Scientist: The target is a DUF6415 family natural product biosynthesis protein from Streptomyces. Its sequence is: MTSTPPEAAATQGPDVPPDGDQRPVDVETIRASIAEAHRLRGLAATDAELLDVTAALRGHIAVLLPDVQAATDELWHGSLEWSRRSGRLSGIRAQCDQKVGAGKLASYVQVNQLQRDCEWLLTDYEARQK

The starting design, an 83-residue minibinder, is: MKLEELIAETFKQAKLHARPGERAALEVNTDEKGNVTISVAAFDEEDEMTASSKFPVPKGASDEAVDAVHEKMLREIGGFKEQ

Folding the sequences together gives this model.
């Protein structure tokens, strides 16, 4: 039995330039979407409102997730903190990719879960800004 | 445990962990591939949702996989009053 040598991913680029003082994350817009999700807990939302806030929260999660994942990857991979954070991030990816059925309760629950995930990510992002 | 048992237990636990005067609601949906999602929430007297969770169960999940979802359900619904 012979093994095929792996194709080397020749470019390991550890020197991705930092953003410096650039802050591409629009925290105020993310907070507005979180606030809108809170408002919709009252069950008077239209389908259009639910769809709009769902799309916005997914977009915000997509912006925040790489930053929080990178910070998590810096932790010791044997630590409980790394394990807990990695599990949370995996759940957020799965939830964000999940297509939920057309039920009305399912739609409100999805918005609430996205809001909580988005807020968790934002809090972590902000805690690391100084 | 069986999926139908998980569904019933989820609703029982939501009722137990809702605050006094709140009501619980449960919705179960399947997707086109047969995967199940259990959505559950508590609402206050003004019909504002105060707590919620969802539990996906893949098509054909073994009894052991459903037991794992049951353990997650107990932890998450047990925290409803803290949401």

Where do they meet?

Colleague: The binder's strands and loops cover a nonpolar helical patch of the target, comprising Leu105, Ala106, Tyr108 and Val109. Target Arg41 and Leu43 border it, along with polar Gln98, Asn112 and Arg116. Every structure and outcome here is computed, not measured.

Scientist: Call the best design so far the incumbent. How does L26F with F43I look for binding?

Colleague: Unremarkable, with predicted binding about unchanged. On binder strand 2, Ile43 keeps the phenylalanine's contact with target Leu43 but loses target Leu105, which binder Ala25 and Ser39 pick up, perhaps compensating. Binder position 26 only grazes the target either way. The start remains the incumbent.

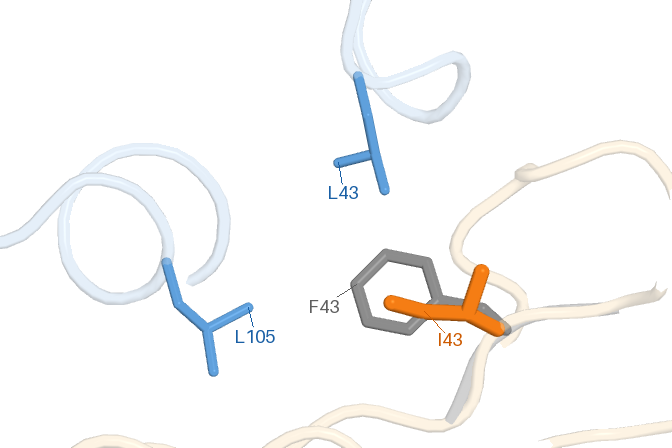
F43I beside target Leu43 and Leu105, with the old side chain gray, the new orange and target residues blue. These views use one predicted model apiece and draw its polar contacts as dashes; some don't hold up in repeat predictions, and the text doesn't count them.

Scientist: Does the V40I and S52L variant bind less or more avidly than the incumbent?

Colleague: Far less avidly, by prediction, with no reliable placement. On strand 3, binder Ser52 normally rests against target Val109 and hydrogen-bonds to target Asn112. Leucine lacks the hydroxyl and may crowd that spot, though V40I could contribute.

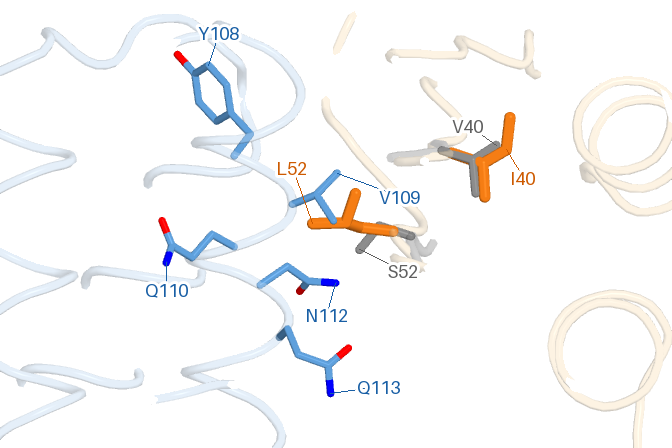
S52L and V40I overlaid on the incumbent's pose, near target Val109 and Asn112.

Scientist: What happens when the binder carries S39Y and K54R?

Colleague: Predicted binding stays about level, so neither is kept. Binder Tyr39 retains serine's packing and adds a hydrogen bond to the target's Gly101 backbone, while binder Arg54 bonds to target Gln110 as well as Gln98. Extra hydrogen bonds need not help, possibly because they replace bonds to water.

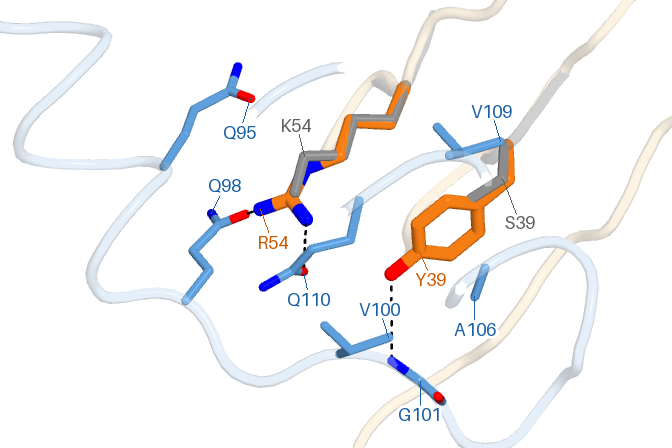
K54R and S39Y with target Gln98, Gly101 and Gln110.

Scientist: What consequence do A25Y and A41V have?

Colleague: Modelled binding becomes much weaker, and the docking is uncertain. Both binder alanines sit on strands, just brushing target Leu105, with Ala41 also near target Val109. Larger side chains may hold the sheet off the helix, but neither substitution is isolated.

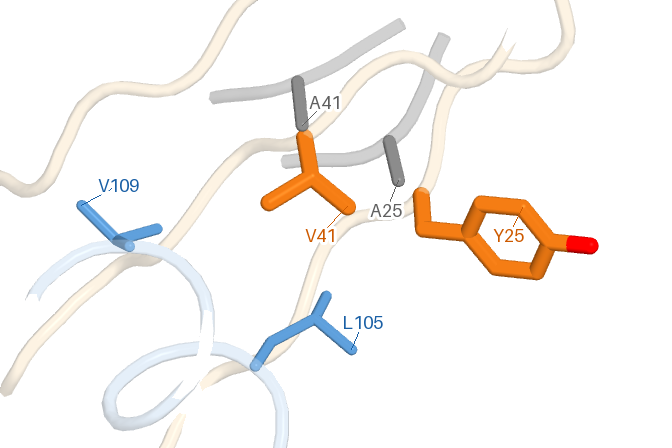
A41V and A25Y beside target Leu105 and Val109.

Scientist: How does E48P with P56T look?

Colleague: Poor; predicted binding deteriorates sharply. Both positions keep their contacts, but neighboring binder Met49 loses its backbone hydrogen bond with target Arg41 and its packing against target Asn112. Proline restricts the backbone, so it plausibly distorts this binder loop.

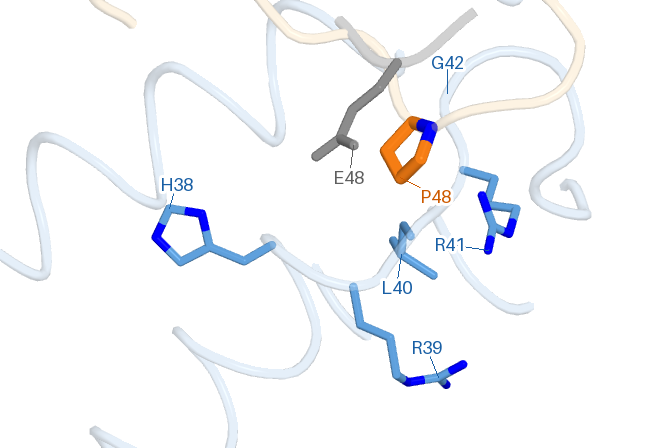
E48P near target Arg41 and Gly42.

Scientist: Does the N29R and E48V variant bind less or more avidly?

Colleague: Much less avidly, in the prediction. On strand 1, binder Arg29 gains packing against target Ala102 and Gly103, but binder Val48 scarcely reaches target Arg41, where glutamate makes contact. That loss may matter, as may the added positive charge.

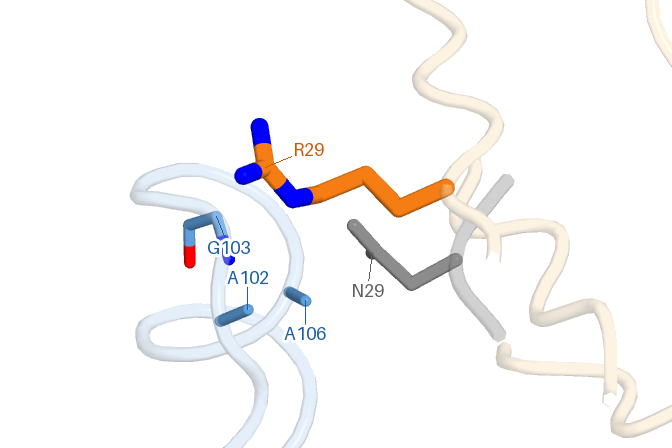
N29R with target Ala102, Gly103 and Ala106.

Scientist: What happens with V40K and A41S?

Colleague: Predicted binding deteriorates greatly, leaving no trustworthy pose. Binder Val40 and Ala41, on strand 2, only skim target Val109. Polar replacements might suit that nonpolar surface badly or disturb the binder's own fold.

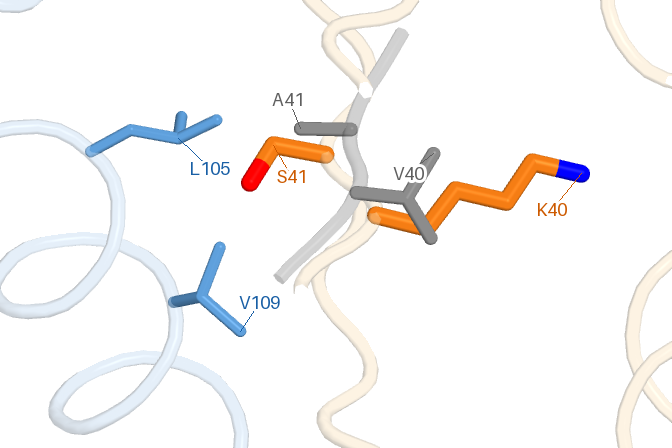
A41S and V40K overlaid on the incumbent's pose, beside target Leu105 and Val109.

Scientist: What follows from E27K with F43Y?

Colleague: Computed binding becomes far weaker, without a dependable complex. Binder Glu27, on strand 1, normally hydrogen-bonds to the backbone of target Leu105 and Ala106, near a helix's start. Exposed amides there generally favor a negative charge, so lysine is a likely mismatch, although the tyrosine could also interfere.

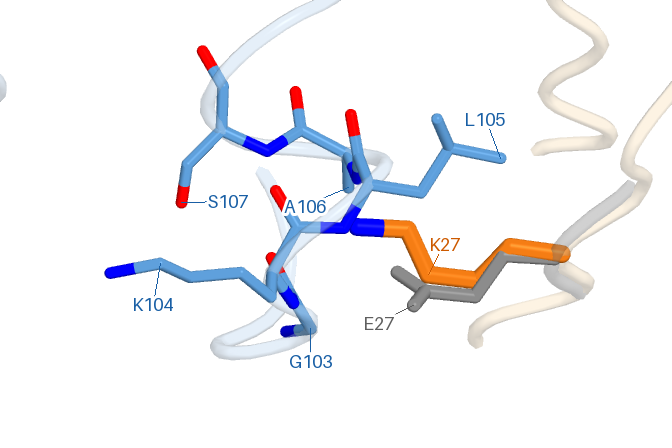
E27K overlaid on the incumbent's pose, near target Gly103, Leu105 and Ala106.

Scientist: How does E27Q with D47M look?

Colleague: Poor; predicted binding falls steeply. Binder Gln27 keeps the backbone bond to target Ala106 but trades the one to target Leu105 for Ala102. Binder Met47, like the aspartate, hardly meets the target. Both substitutions remove negative charge, and either could be responsible.

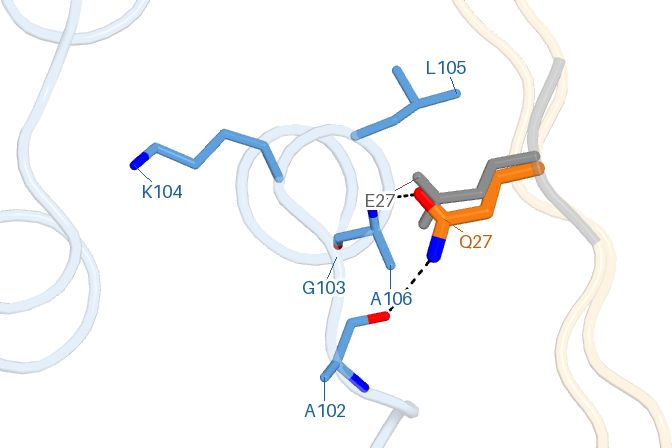
E27Q beside target Ala102, Leu105 and Ala106.

Scientist: Does the D47N and E48I variant bind less or more avidly?

Colleague: More avidly, by prediction, and it becomes the incumbent. Binder Asn47 remains at the fringe, and binder Ile48 lies against target Arg41 as glutamate does, so the contacts don't explain the gain. Evidently that position needs no acid; isoleucine may suit arginine's hydrocarbon stem, reaching further than valine.

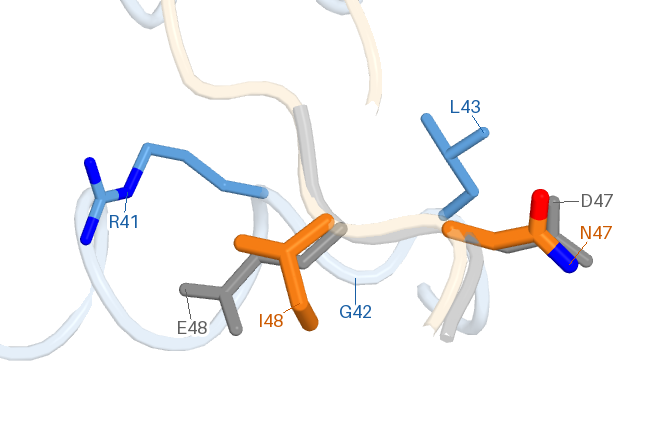
E48I and D47N with target Arg41, Gly42 and Leu43.

Scientist: What happens when that design carries E27V and N47H?

Colleague: Predicted binding deteriorates. Binder Val27 touches target Leu105 and Ala106, but its side chain cannot hydrogen-bond to their backbone. Binder His47 gains contact with target Leu43, apparently too little to compensate.

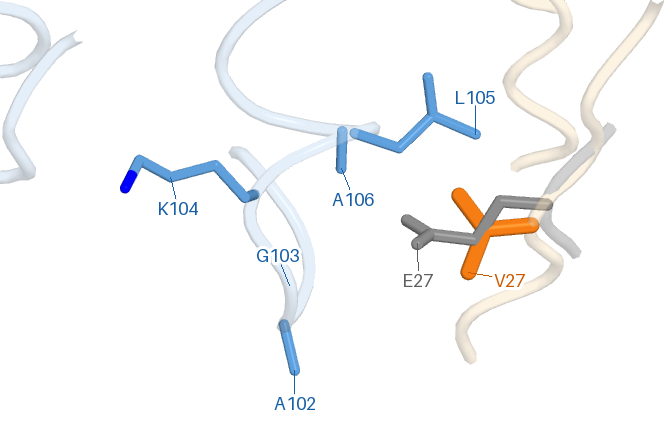
E27V near target Gly103, Leu105 and Ala106.

Scientist: What consequence does E27V have alongside Q83L?

Colleague: Modelled binding becomes much weaker. The same backbone bonds disappear, and the binder's terminal residue, now leucine, loses contact with target Arg116. The larger drop suggests binder Gln83 is useful, though this variant also lacks N47H.

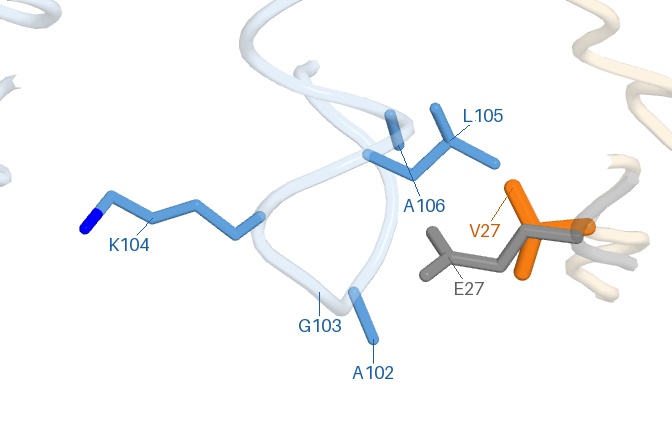
E27V with target Ala102 through Ala106.

Scientist: How does S39Y with K54N look?

Colleague: Promising: predicted binding improves, and both are kept. On strand 2, binder Tyr39 extends serine's contact with target Ala106 and Val109 to Gln110. On strand 3, binder Asn54 gives up lysine's packing against target Gln113 but hydrogen-bonds to target Gln95 as well as Gln98. Since tyrosine paired with arginine is neutral, the short amide may be what helps, though the binder loop also differs between those variants.

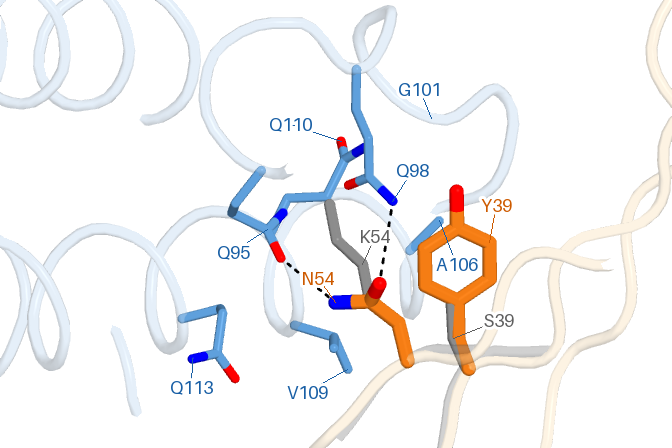
K54N and S39Y with target Gln95, Gln98, Ala106, Val109 and Gln110.

Scientist: Does the A41Y and N54D variant bind less or more avidly?

Colleague: Far less avidly, as modelled, with no credible placement. Tyrosine may overfill the space between binder position 41 and target Leu105 and Val109. Aspartate, meanwhile, cannot donate hydrogen bonds to the target glutamines as asparagine can.

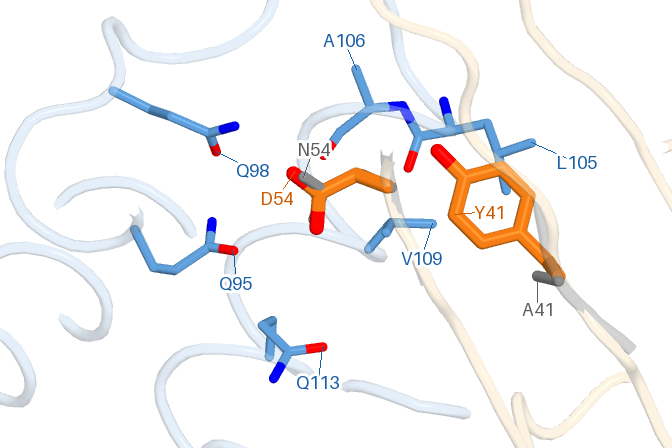
N54D and A41Y overlaid on the incumbent's pose, near target Gln95, Gln98, Leu105 and Val109.

Scientist: What happens with A25L and M49W?

Colleague: Predicted binding deteriorates severely, and the arrangement is unresolved. Binder Met49 normally nestles among target Arg41, Tyr108, Val109 and Asn112, where a rigid indole may not fit. Enlarging binder Ala25 could also crowd target Leu105.

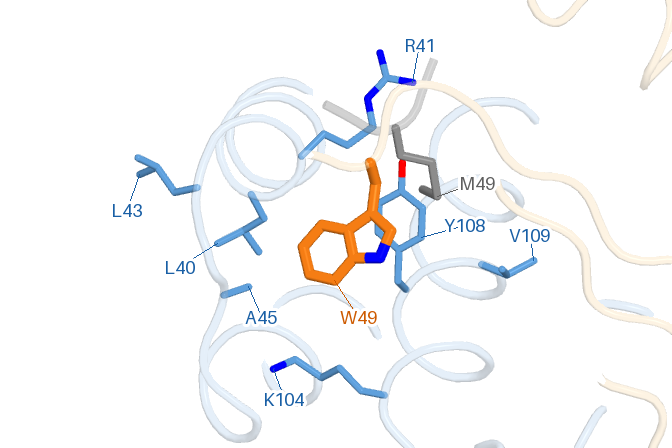
M49W among target Arg41, Tyr108 and Val109.

Scientist: What consequence do M49L and G78A have?

Colleague: Predicted binding becomes stronger, making this the incumbent. Binder Leu49 keeps methionine's contacts with target Arg41, Tyr108 and Asn112, drops Val109, and adds backbone hydrogen bonding to Arg41. Binder Ala25, Asn47 and Gln83 gain contacts too. Leucine may seat the loop better, while binder Ala78, without lasting target contact, may stabilize its own helix. Their contributions can't be separated.

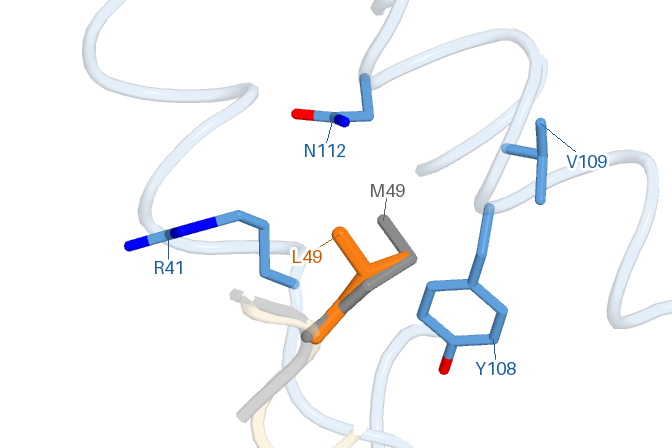
M49L with target Arg41, Tyr108, Val109 and Asn112.

Scientist: How does E27D with P56A look?

Colleague: Unremarkable, with computed binding about the same, so the incumbent stays. Binder Asp27 still touches target Leu105 but loses glutamate's backbone bonds, while binder Asn29 gains one to target Ala102. Retaining the charge may therefore matter more than those exact bonds. P56A removes only a glancing contact with target Gln98.

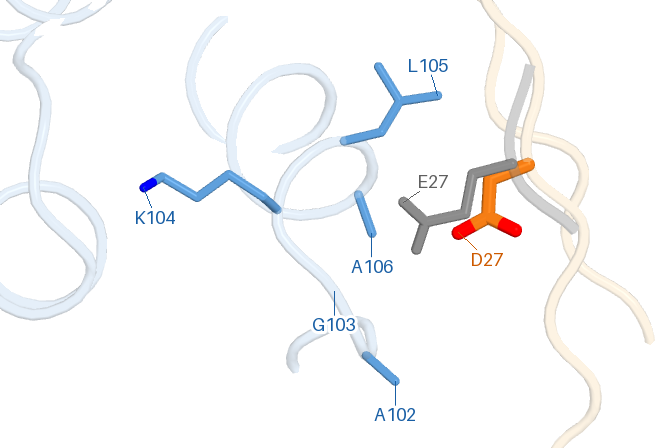
E27D beside target Ala102, Gly103 and Leu105.

Scientist: Does the D31E and L49A variant bind less or more avidly?

Colleague: Much less avidly, by prediction. Binder Ala49 keeps the backbone pairing with target Arg41 and still touches target Tyr108, but loses leucine's packing against target Arg41 and Asn112. Binder position 31 makes no lasting contact either way, so the shortened side chain at 49 is the likelier cause.

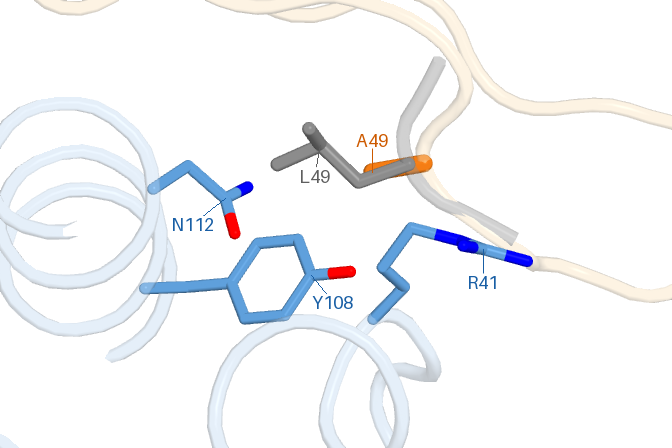
L49A with target Arg41, Tyr108 and Asn112.

Scientist: Which design is best overall?

Colleague: The one carrying S39Y, D47N, E48I, M49L, K54N and G78A, predicted to bind far better than the start. Its sequence is: MKLEELIAETFKQAKLHARPGERAALEVNTDEKGNVTIYVAAFDEENILTASSNFPVPKGASDEAVDAVHEKMLREIAGFKEQ

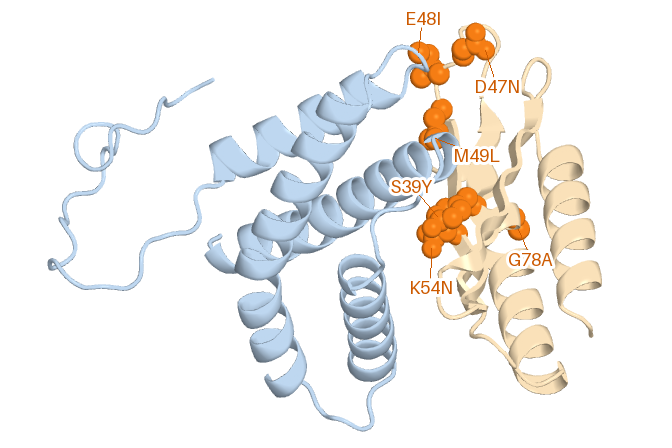
The final complex, with the target pale blue, the binder pale orange and side chains that differ from the start as orange spheres.

Scientist: What does this target want from a binder?

Colleague: The predictions favor a sheet lying close against its nonpolar helix: small alanines at binder positions 25 and 41, Tyr39 across target Ala106, Val109 and Gln110, and a hydrophobic residue at binder 43. They favor an acid at binder 27, where that helix begins. In the binder loop, they favor Asn47 beside target Leu43, with Ile48 and Leu49 against target Arg41 and the backbone pairing intact. Around the edge, neutral polar groups fit: binder Ser52 and Gln83 for target Asn112, and binder Asn54 for target Gln95 and Gln98.

They disfavor variants with bulk at binder 25, 41 or 52, polar replacements at 40 and 41, no negative charge at 27, proline or valine at 48, or a very large or tiny side chain at 49. Because the substitutions come in pairs, each single-position preference remains an inference.